The target is the bacterial Xcc1710-like domain-containing protein: MKLHADRAEGVNVIHACEPGSVSVNGVAYTHSILIPPTGPVQPWEPAALADLTEAHFAPLVAARPEVVVFGSGTTLRFPPPAVLRELMGARIGVESMDTAAACRTFNILVGEGRQVWAALLIGR

The starting nanobody, numbered sequentially along its chain: QLQLVESGGGLVQAGGSLRLSCTASGSTFFMGWFRQGPGKEREFVAVIYWRFGITYYVDSVKGRFTISRDNAKNTLYLQMNSLKSEDTAVYYCAAKDGLGSLDLYWGKGTRVTVSS

Modelled complex:
């Protein structure tokens, strides 16, 4: 019988996603975050979709992920195309869903070894 | 080059039901239904991320429409119940062929007319 970790050590895992709170590697976050496949969870300034600007996506453009999984909060809302302009120009795709769905999707994709970043709006 | 073929449109009385189908020629990741009413912009109706068990509906159809997929037949369905005149539109199937694809493929559409 082979005993393996589900994925490489240092890979981020979202352990819980509740309204207003996301737990990554046992640490709870009550504000918006960017989650790379490995390495530190990053704070993300916007609290709601209406706060988004193109500058908020600059860290994702710089990271060059395969895909961004965007969590828009408790319900699905699509980011305006204008704020995604640089991501689209770099040919970085965005999959939009509610934040709880984004958490589950991130774990699946990271577990498959994909270079996915989660961009999660976490707010009231 | 993903091809999408819709069927199932027609004329139906208000309060009636209709089931639309969309068959894809190859692998899909994201599929959905959009519609364009007379003199209106194309609007989202329902989408499915089938690998993740995720579905969404526009508020105006919640509780009346059901999106589903038959993975073996590579076919998307839209069950439309309690139809209203406001549901009159050309219905388009849309799909992405991969995770994070920047391109959305479209069918040619199927017309639904709801009469009183």
């Amino acid at each position: 019988m082979k005993l393996h970790a589900d994925r490489a050590e240092g890979v981020n895992v979202i352990h819980a996603c509740e309204p207003g709170s996301v737990s990554v590697n046992g640490v709870a976050y009550t504000h918006s975050i960017l989650i790379p496949p490995t390495g530190p969870v990053q704070p993300w300034e916007p609290a709601a979709l209406a706060d988004l600007t193109e500058a908020h996506f600059a860290p994702l453009v710089a990271a060059r992920p395969e895909v961004v999984v965007f969590g828009s909060g408790t319900t699905l809302r699509f980011p305006p195309p204008a704020v995604l302009r640089e991501l689209m120009g770099a040919r970085i795709g965005v999959e939009s869903m509610d934040t709880a769905a984004a958490c589950r999707t991130f774990n699946i994709l990271v577990g498959e070894g994909r270079q996915v970043w989660a961009a999660l709006l976490i707010g009231r | 080059q993903l091809q999408l073929v819709e069927s199932g449109g027609g004329l139906v009385q208000a309060g009636g039901s209709l089931r639309l189908s969309c068959t894809a020629s190859g692998s899909t990741f994201f599929m959905g239904w959009f519609r364009q009413g007379p003199g209106k912009e194309r609007e989202f109706v329902a989408v499915i991320y089938w690998r993740f068990g995720i579905t969404y509906y526009v508020d105006s159809v919640k509780g009346r429409f059901t999106i589903s997929r038959d993975n073996a037949k590579n076919t998307l369905y839209l069950q439309m119940n309690s139809l209203k005149s406001e549901d009159t539109a050309v219905y388009y199937c849309a799909a992405k062929d991969g995770l994070g694809s920047l391109d959305l493929y479209w069918g040619k559409g199927t017309r639904v007319t709801v009469s009183s």

Every structure and every verdict on binding here comes from computation, not experiment.

What does K96H, at the base of the binder's CDR3, do? The mutant ranks far lower than the starting design. Lys96 forms a salt bridge with target Glu95, whereas the histidine version has no reliable placement on the target. Histidine is shorter and mostly neutral, so it probably cannot sustain that charge pair.

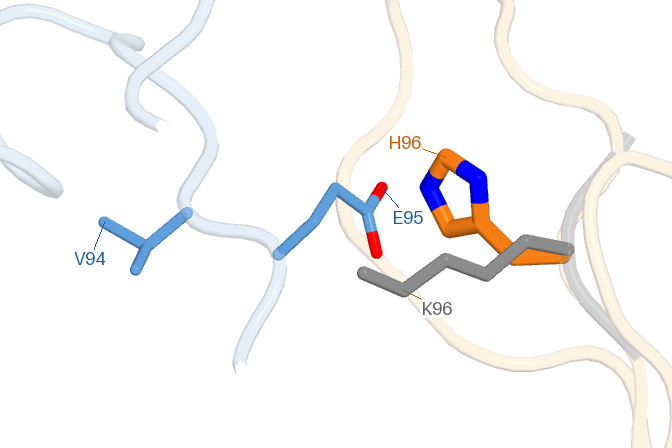
K96H is overlaid on the earlier pose beside target Val94 and Glu95, with the old side chain gray, the new one orange and the target's residues blue. The close-ups each come from a single predicted structure, whose polar contacts are dashed; only those that persist from model to model count as bonds in the text.

How do I54P in CDR2 and L102F in CDR3 fare together? They score far below the incumbent, still the starting design. Ile54 rests on target Ala101 and Leu102 on target Met88 and Arg91, but the mutant's pose is uncertain. Proline may distort its loop, or phenylalanine may crowd its site; the effects cannot be separated.

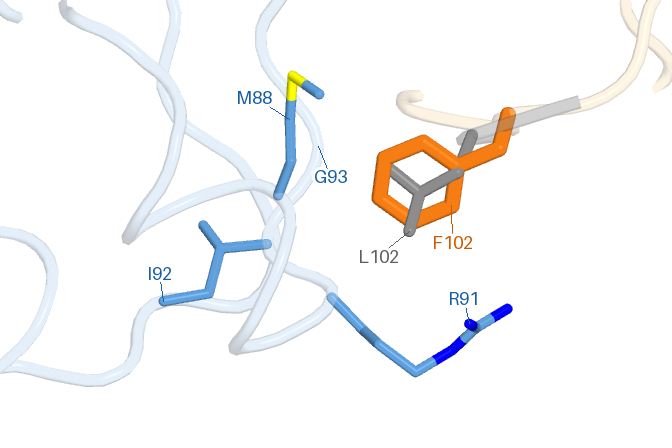
L102F is shown with target Met88, Arg91, Ile92 and Gly93.

What follows from L99H in CDR3? Predicted binding is much weaker. Leu99 lies against target Val67, Glu95 and Leu109, and with histidine no dependable complex emerges. A polar ring seems a poor partner for the aliphatic valine and leucine.

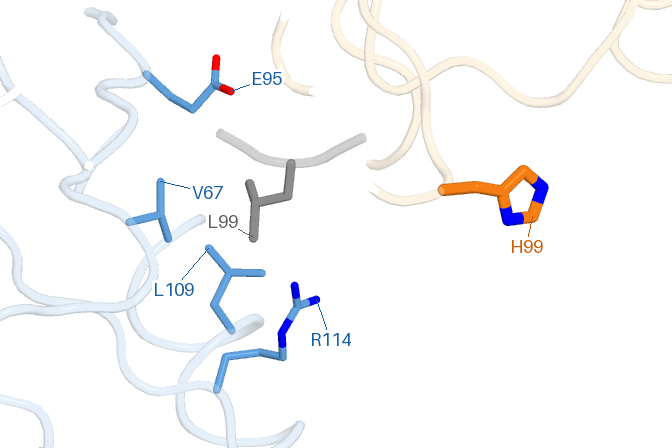
L99H is overlaid on the earlier pose near target Val67, Glu95 and Leu109.

Where does a mutant with K96G and G100S rank? Far lower than the incumbent. Both original residues hold target Glu95, Lys96 by its charge and Gly100 by a backbone hydrogen bond. The mutant has no clear binding mode, which could reflect the missing charge, the added serine side chain or both.

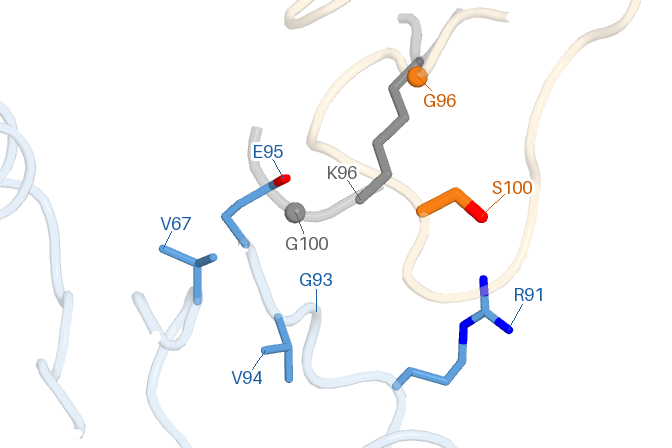
K96G and G100S are overlaid on the earlier pose near target Gly93, Val94 and Glu95.

What about K96L with G98S? This is a large predicted loss, and the binder's position becomes unreliable. Leucine cannot replace the salt bridge to target Glu95. Gly98 only grazes that glutamate, though a serine there might also alter the loop.

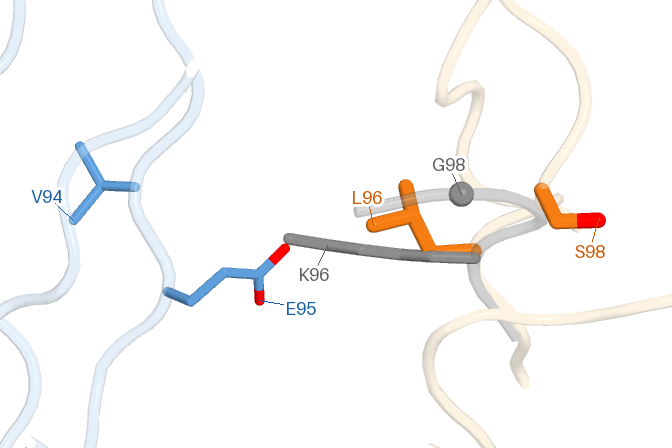
K96L and G98S are overlaid on the earlier pose beside target Val94 and Glu95.

How does I54S compare? It scores below the incumbent. Isoleucine sits against Ala101 on a target helix, while serine merely brushes Ala101 and Arg104. The small polar side chain probably covers too little of the helix.

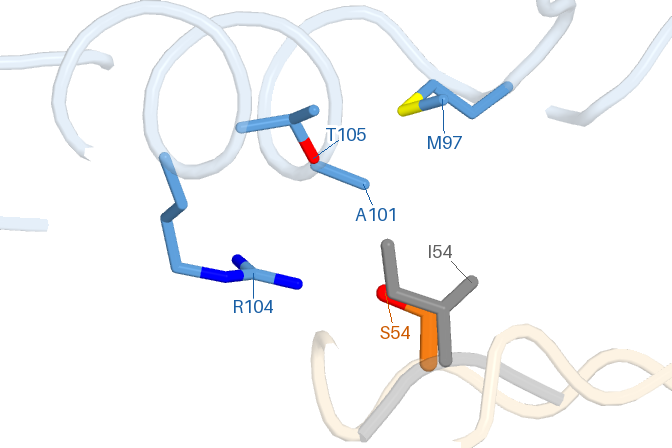
I54S is shown with target Met97, Ala101, Arg104 and Thr105.

What happens with L99R? The mutant ranks far lower. Leucine's packing against target Val67, Glu95 and Leu109 gives way to an uncertain pose. Arginine could in principle pair with Glu95, but its long, charged side chain appears ill suited to the hydrophobic residues alongside.

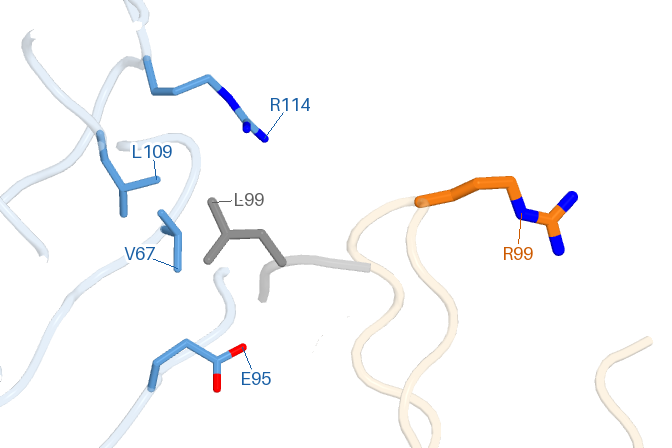
L99R is overlaid on the earlier pose near target Val67, Glu95, Leu109 and Arg114.

What is the effect of F29H in CDR1? The mutant scores about level with the incumbent, which stays. Phe29 leans on target Glu95, and histidine hardly reaches it, suggesting that this contact contributes little.

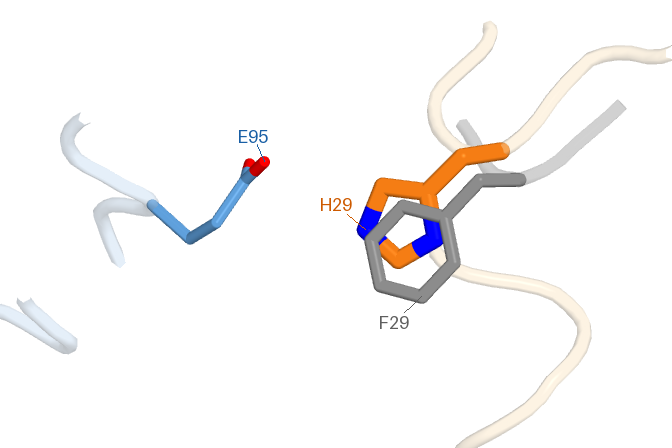
F29H is shown beside target Glu95.

How do L99V and G100Q do as a pair? Predicted binding is far weaker, with no trustworthy pose. Valine keeps the hydrophobic character but may fall short of target Val67 and Leu109, while glutamine may disturb the backbone hydrogen bond to target Glu95. Either could be responsible.

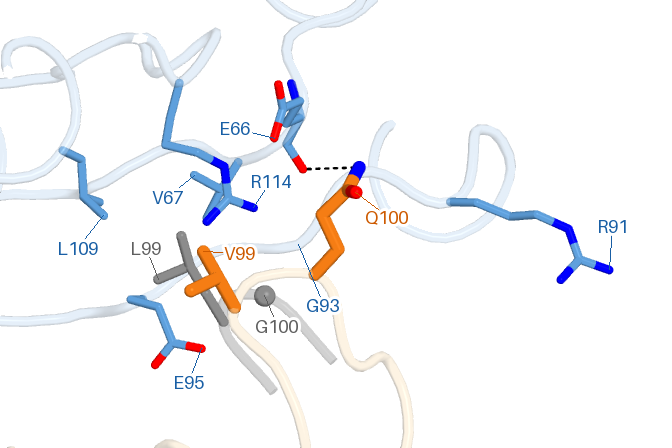
L99V and G100Q are shown with target residues including Val67, Glu95 and Leu109.

And G100I alone? It scores far below the incumbent. Gly100 offers its backbone to target Glu95, and the isoleucine mutant cannot be placed with confidence. That close approach probably needs glycine's small size or its backbone freedom.

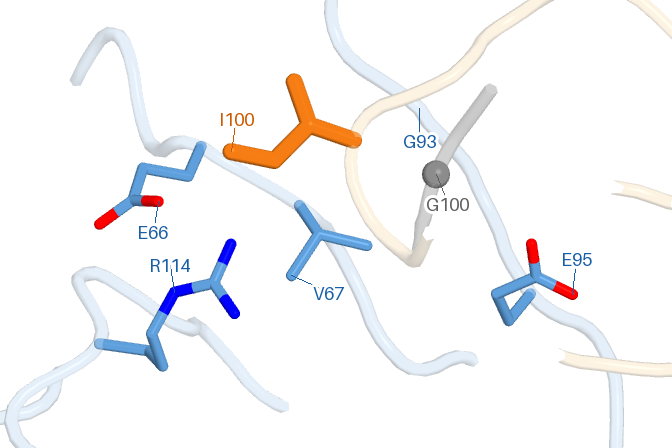
G100I is shown near target Glu66, Val67, Gly93 and Glu95.

What comes of combining I54S with G100S? A large predicted loss. The contacts with target Ala101 and Glu95 give way to an unsettled pose. I54S alone costs less, so even a small side chain at binder position 100 seems to add harm.

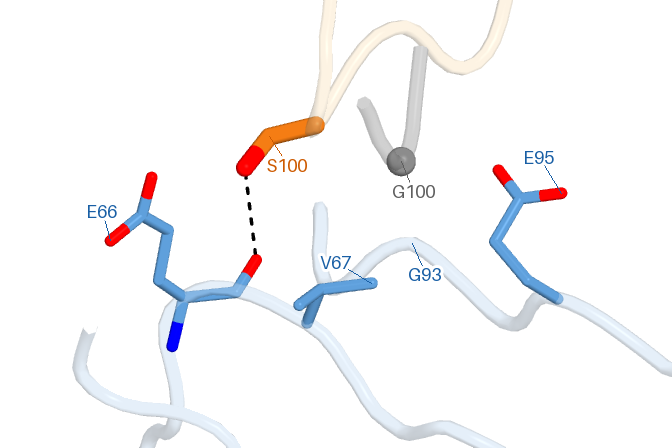
G100S is shown with target Glu66, Val67, Gly93 and Glu95.

Where do G53D and Y56F, in and beside CDR2, leave the design? The mutant ranks higher and becomes the incumbent, carrying both edits forward. Binder position 53 has no lasting contact with the target before or after. Tyr56 lies on target Leu76 and Met97 and hydrogen-bonds to the side chain and backbone of Asp98; Phe56 packs against all three without those bonds. These contacts do not reveal which edit helps.

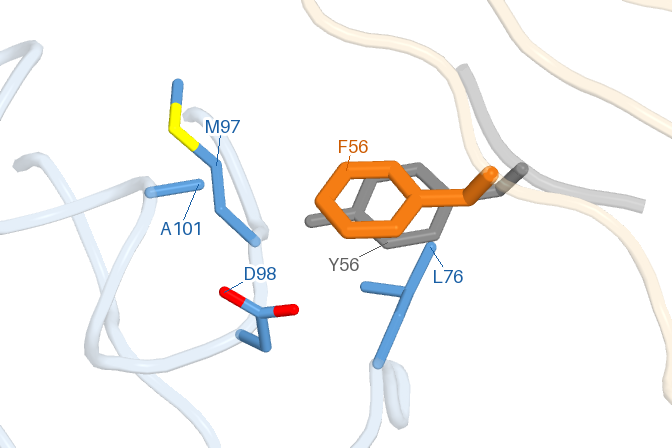
Y56F is shown with target Leu76, Met97, Asp98 and Ala101.

What does F52Y do to this incumbent? Predicted binding is weaker. Phe52 rests on Thr105 and Ile108 of the target helix, whereas tyrosine sits on Ile108 and Leu109 and hydrogen-bonds to Glu112. The new bond apparently does not repay the shifted packing or the cost of taking a hydroxyl out of water.

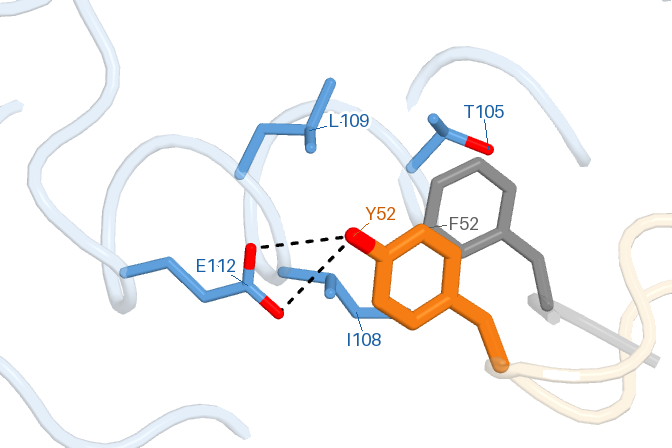
F52Y is shown with target Thr105, Ile108, Leu109 and Glu112.

What if F56Y restores the tyrosine while Asp53 remains? The ranking is essentially unchanged, and the incumbent keeps Phe56. The hydrogen bonds to target Asp98 return, and either ring covers Leu76, Met97 and Asp98, so the hydroxyl looks dispensable. This points to G53D as the likelier source of the earlier gain, though no contact explains it.

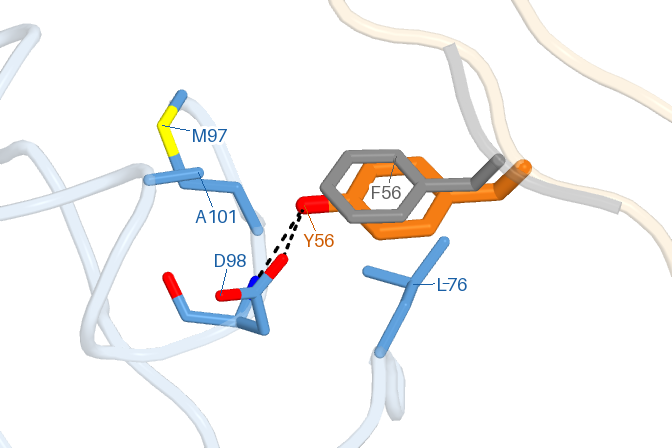
F56Y is shown with target Leu76, Met97, Asp98 and Ala101.

How does W50L in CDR2 fare? It scores far above the incumbent and replaces it. Neither tryptophan nor leucine touches the target consistently, so the contacts leave the gain unexplained. An indirect effect on the loop's shape is possible.

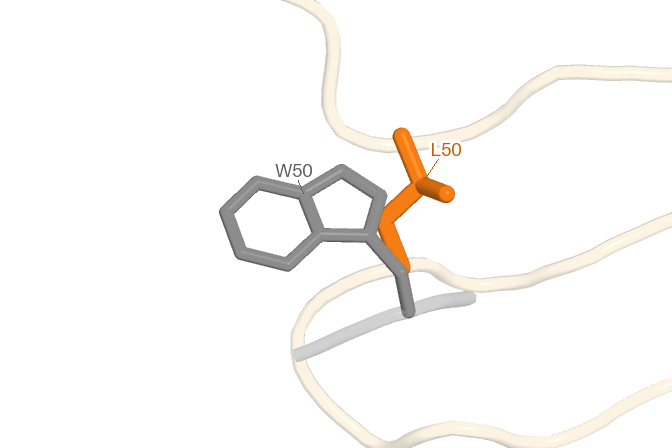
W50L is shown with no target residue near enough to draw.

With Leu50 in place, what does L99K do? The mutant ranks far lower. Leucine still meets target Val67, Glu95 and Leu109, while lysine leaves the complex poorly defined. As with histidine and arginine, a polar group probably does not suit this largely nonpolar patch.

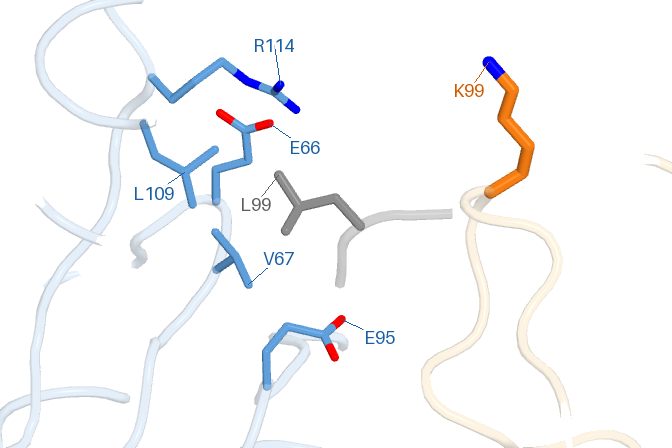
L99K is overlaid on the earlier pose near target Val67, Glu95 and Leu109.

What is the result of I54W? A predicted gain, making this mutant the incumbent. Isoleucine reaches only target Ala101; tryptophan also lies against Arg104 and hydrogen-bonds to Thr105, although binder Phe52 loses its contact with target Leu109. Given the loss with serine, broader coverage of this helix seems to pay, and the indole NH supplies a hydrogen-bond donor.

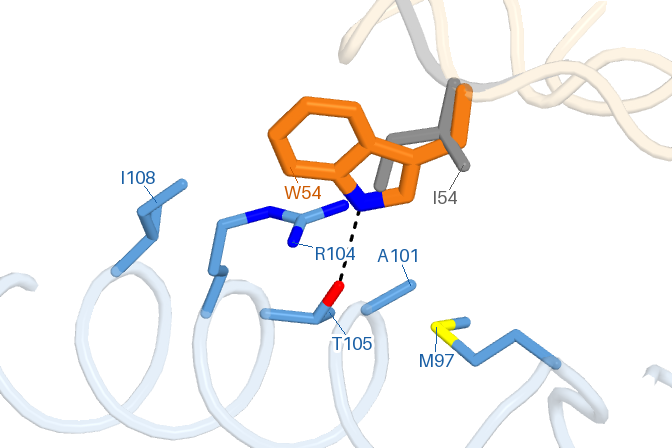
I54W is shown near target Ala101, Arg104 and Thr105.

How does Y49I compare? Predicted binding is much weaker. Tyr49 lies along the target strand from Glu95 to Met97, hydrogen-bonding to Glu95 and the backbone of Ser96. Isoleucine, shorter and without a hydroxyl, keeps no stable contact. Binder Leu99 picks up packing against target Glu95, evidently too little to compensate.

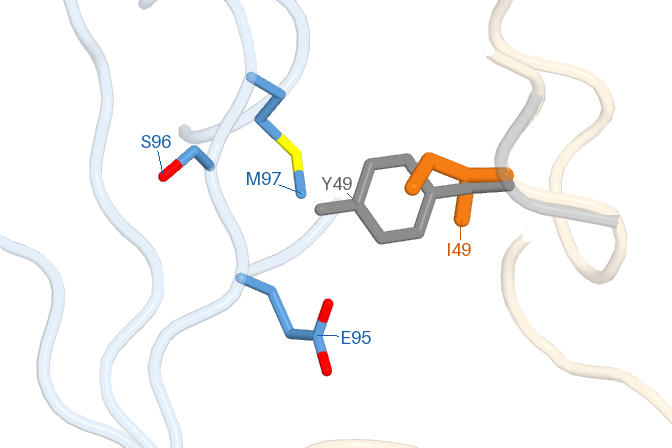
Y49I is shown with target Glu95, Ser96 and Met97.

What does R51N change? The mutant scores below the incumbent. Arg51 forms a salt bridge with target Glu112 while sitting near the like charge of target Arg114. Asparagine engages neither, and binder Leu99 again gains contact with target Glu95. The attraction seems to be worth more than relief from the repulsion.

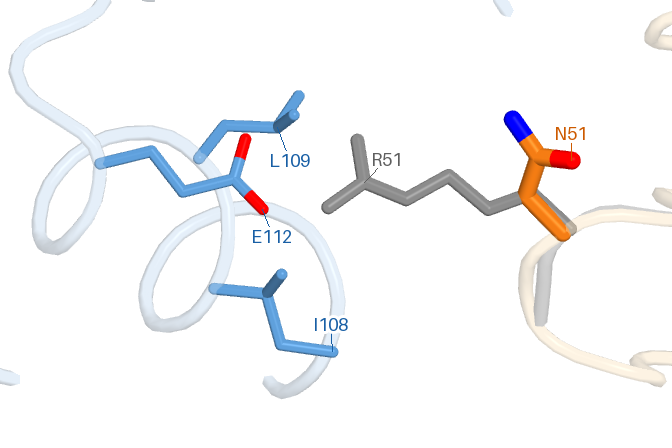
R51N is shown with target Ile108, Leu109 and Glu112.

The best design carries W50L, G53D, I54W and Y56F, ranks far higher than the start and has a confidently predicted interface: QLQLVESGGGLVQAGGSLRLSCTASGSTFFMGWFRQGPGKEREFVAVIYLRFDWTFYVDSVKGRFTISRDNAKNTLYLQMNSLKSEDTAVYYCAAKDGLGSLDLYWGKGTRVTVSS

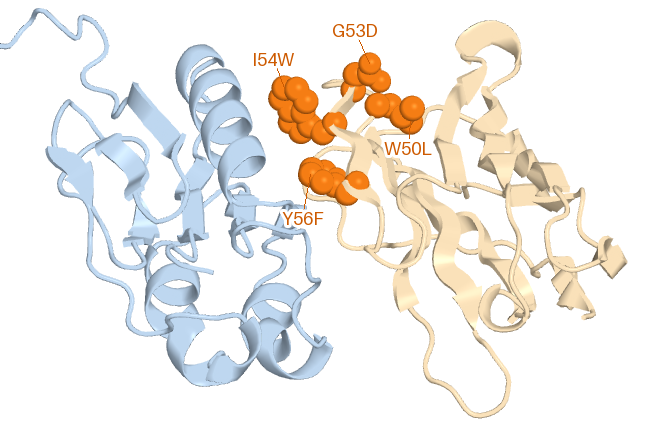
The whole final complex is shown with the target pale blue, the binder pale orange and the side chains that differ from the start as orange spheres.

The predictions favor a binder that surrounds target Glu95, with Lys96 supplying a salt bridge, Tyr49 a ring and hydroxyl along the strand, and Gly100 a backbone hydrogen bond. Beside these, Leu99 covers target Val67 and Leu109. Along the target helix, they favor a broad aromatic at binder position 54, phenylalanine over tyrosine at 52, and a positive charge at 51 facing target Glu112. Either phenylalanine or tyrosine serves at binder position 56, and 29 tolerates histidine. Leu50, and probably Asp53, help without steady contact with the target.

The modelled interface also sets binder Phe30, Phe34 and Phe44 against target Phe78, and binder Leu102 against target Met88 and Arg91, though no mutant isolates their value. The predictions argue most strongly against removing the charge at binder position 96, putting polar or charged residues at 99, adding a side chain at 100, or trading Tyr49 for a shorter aliphatic residue.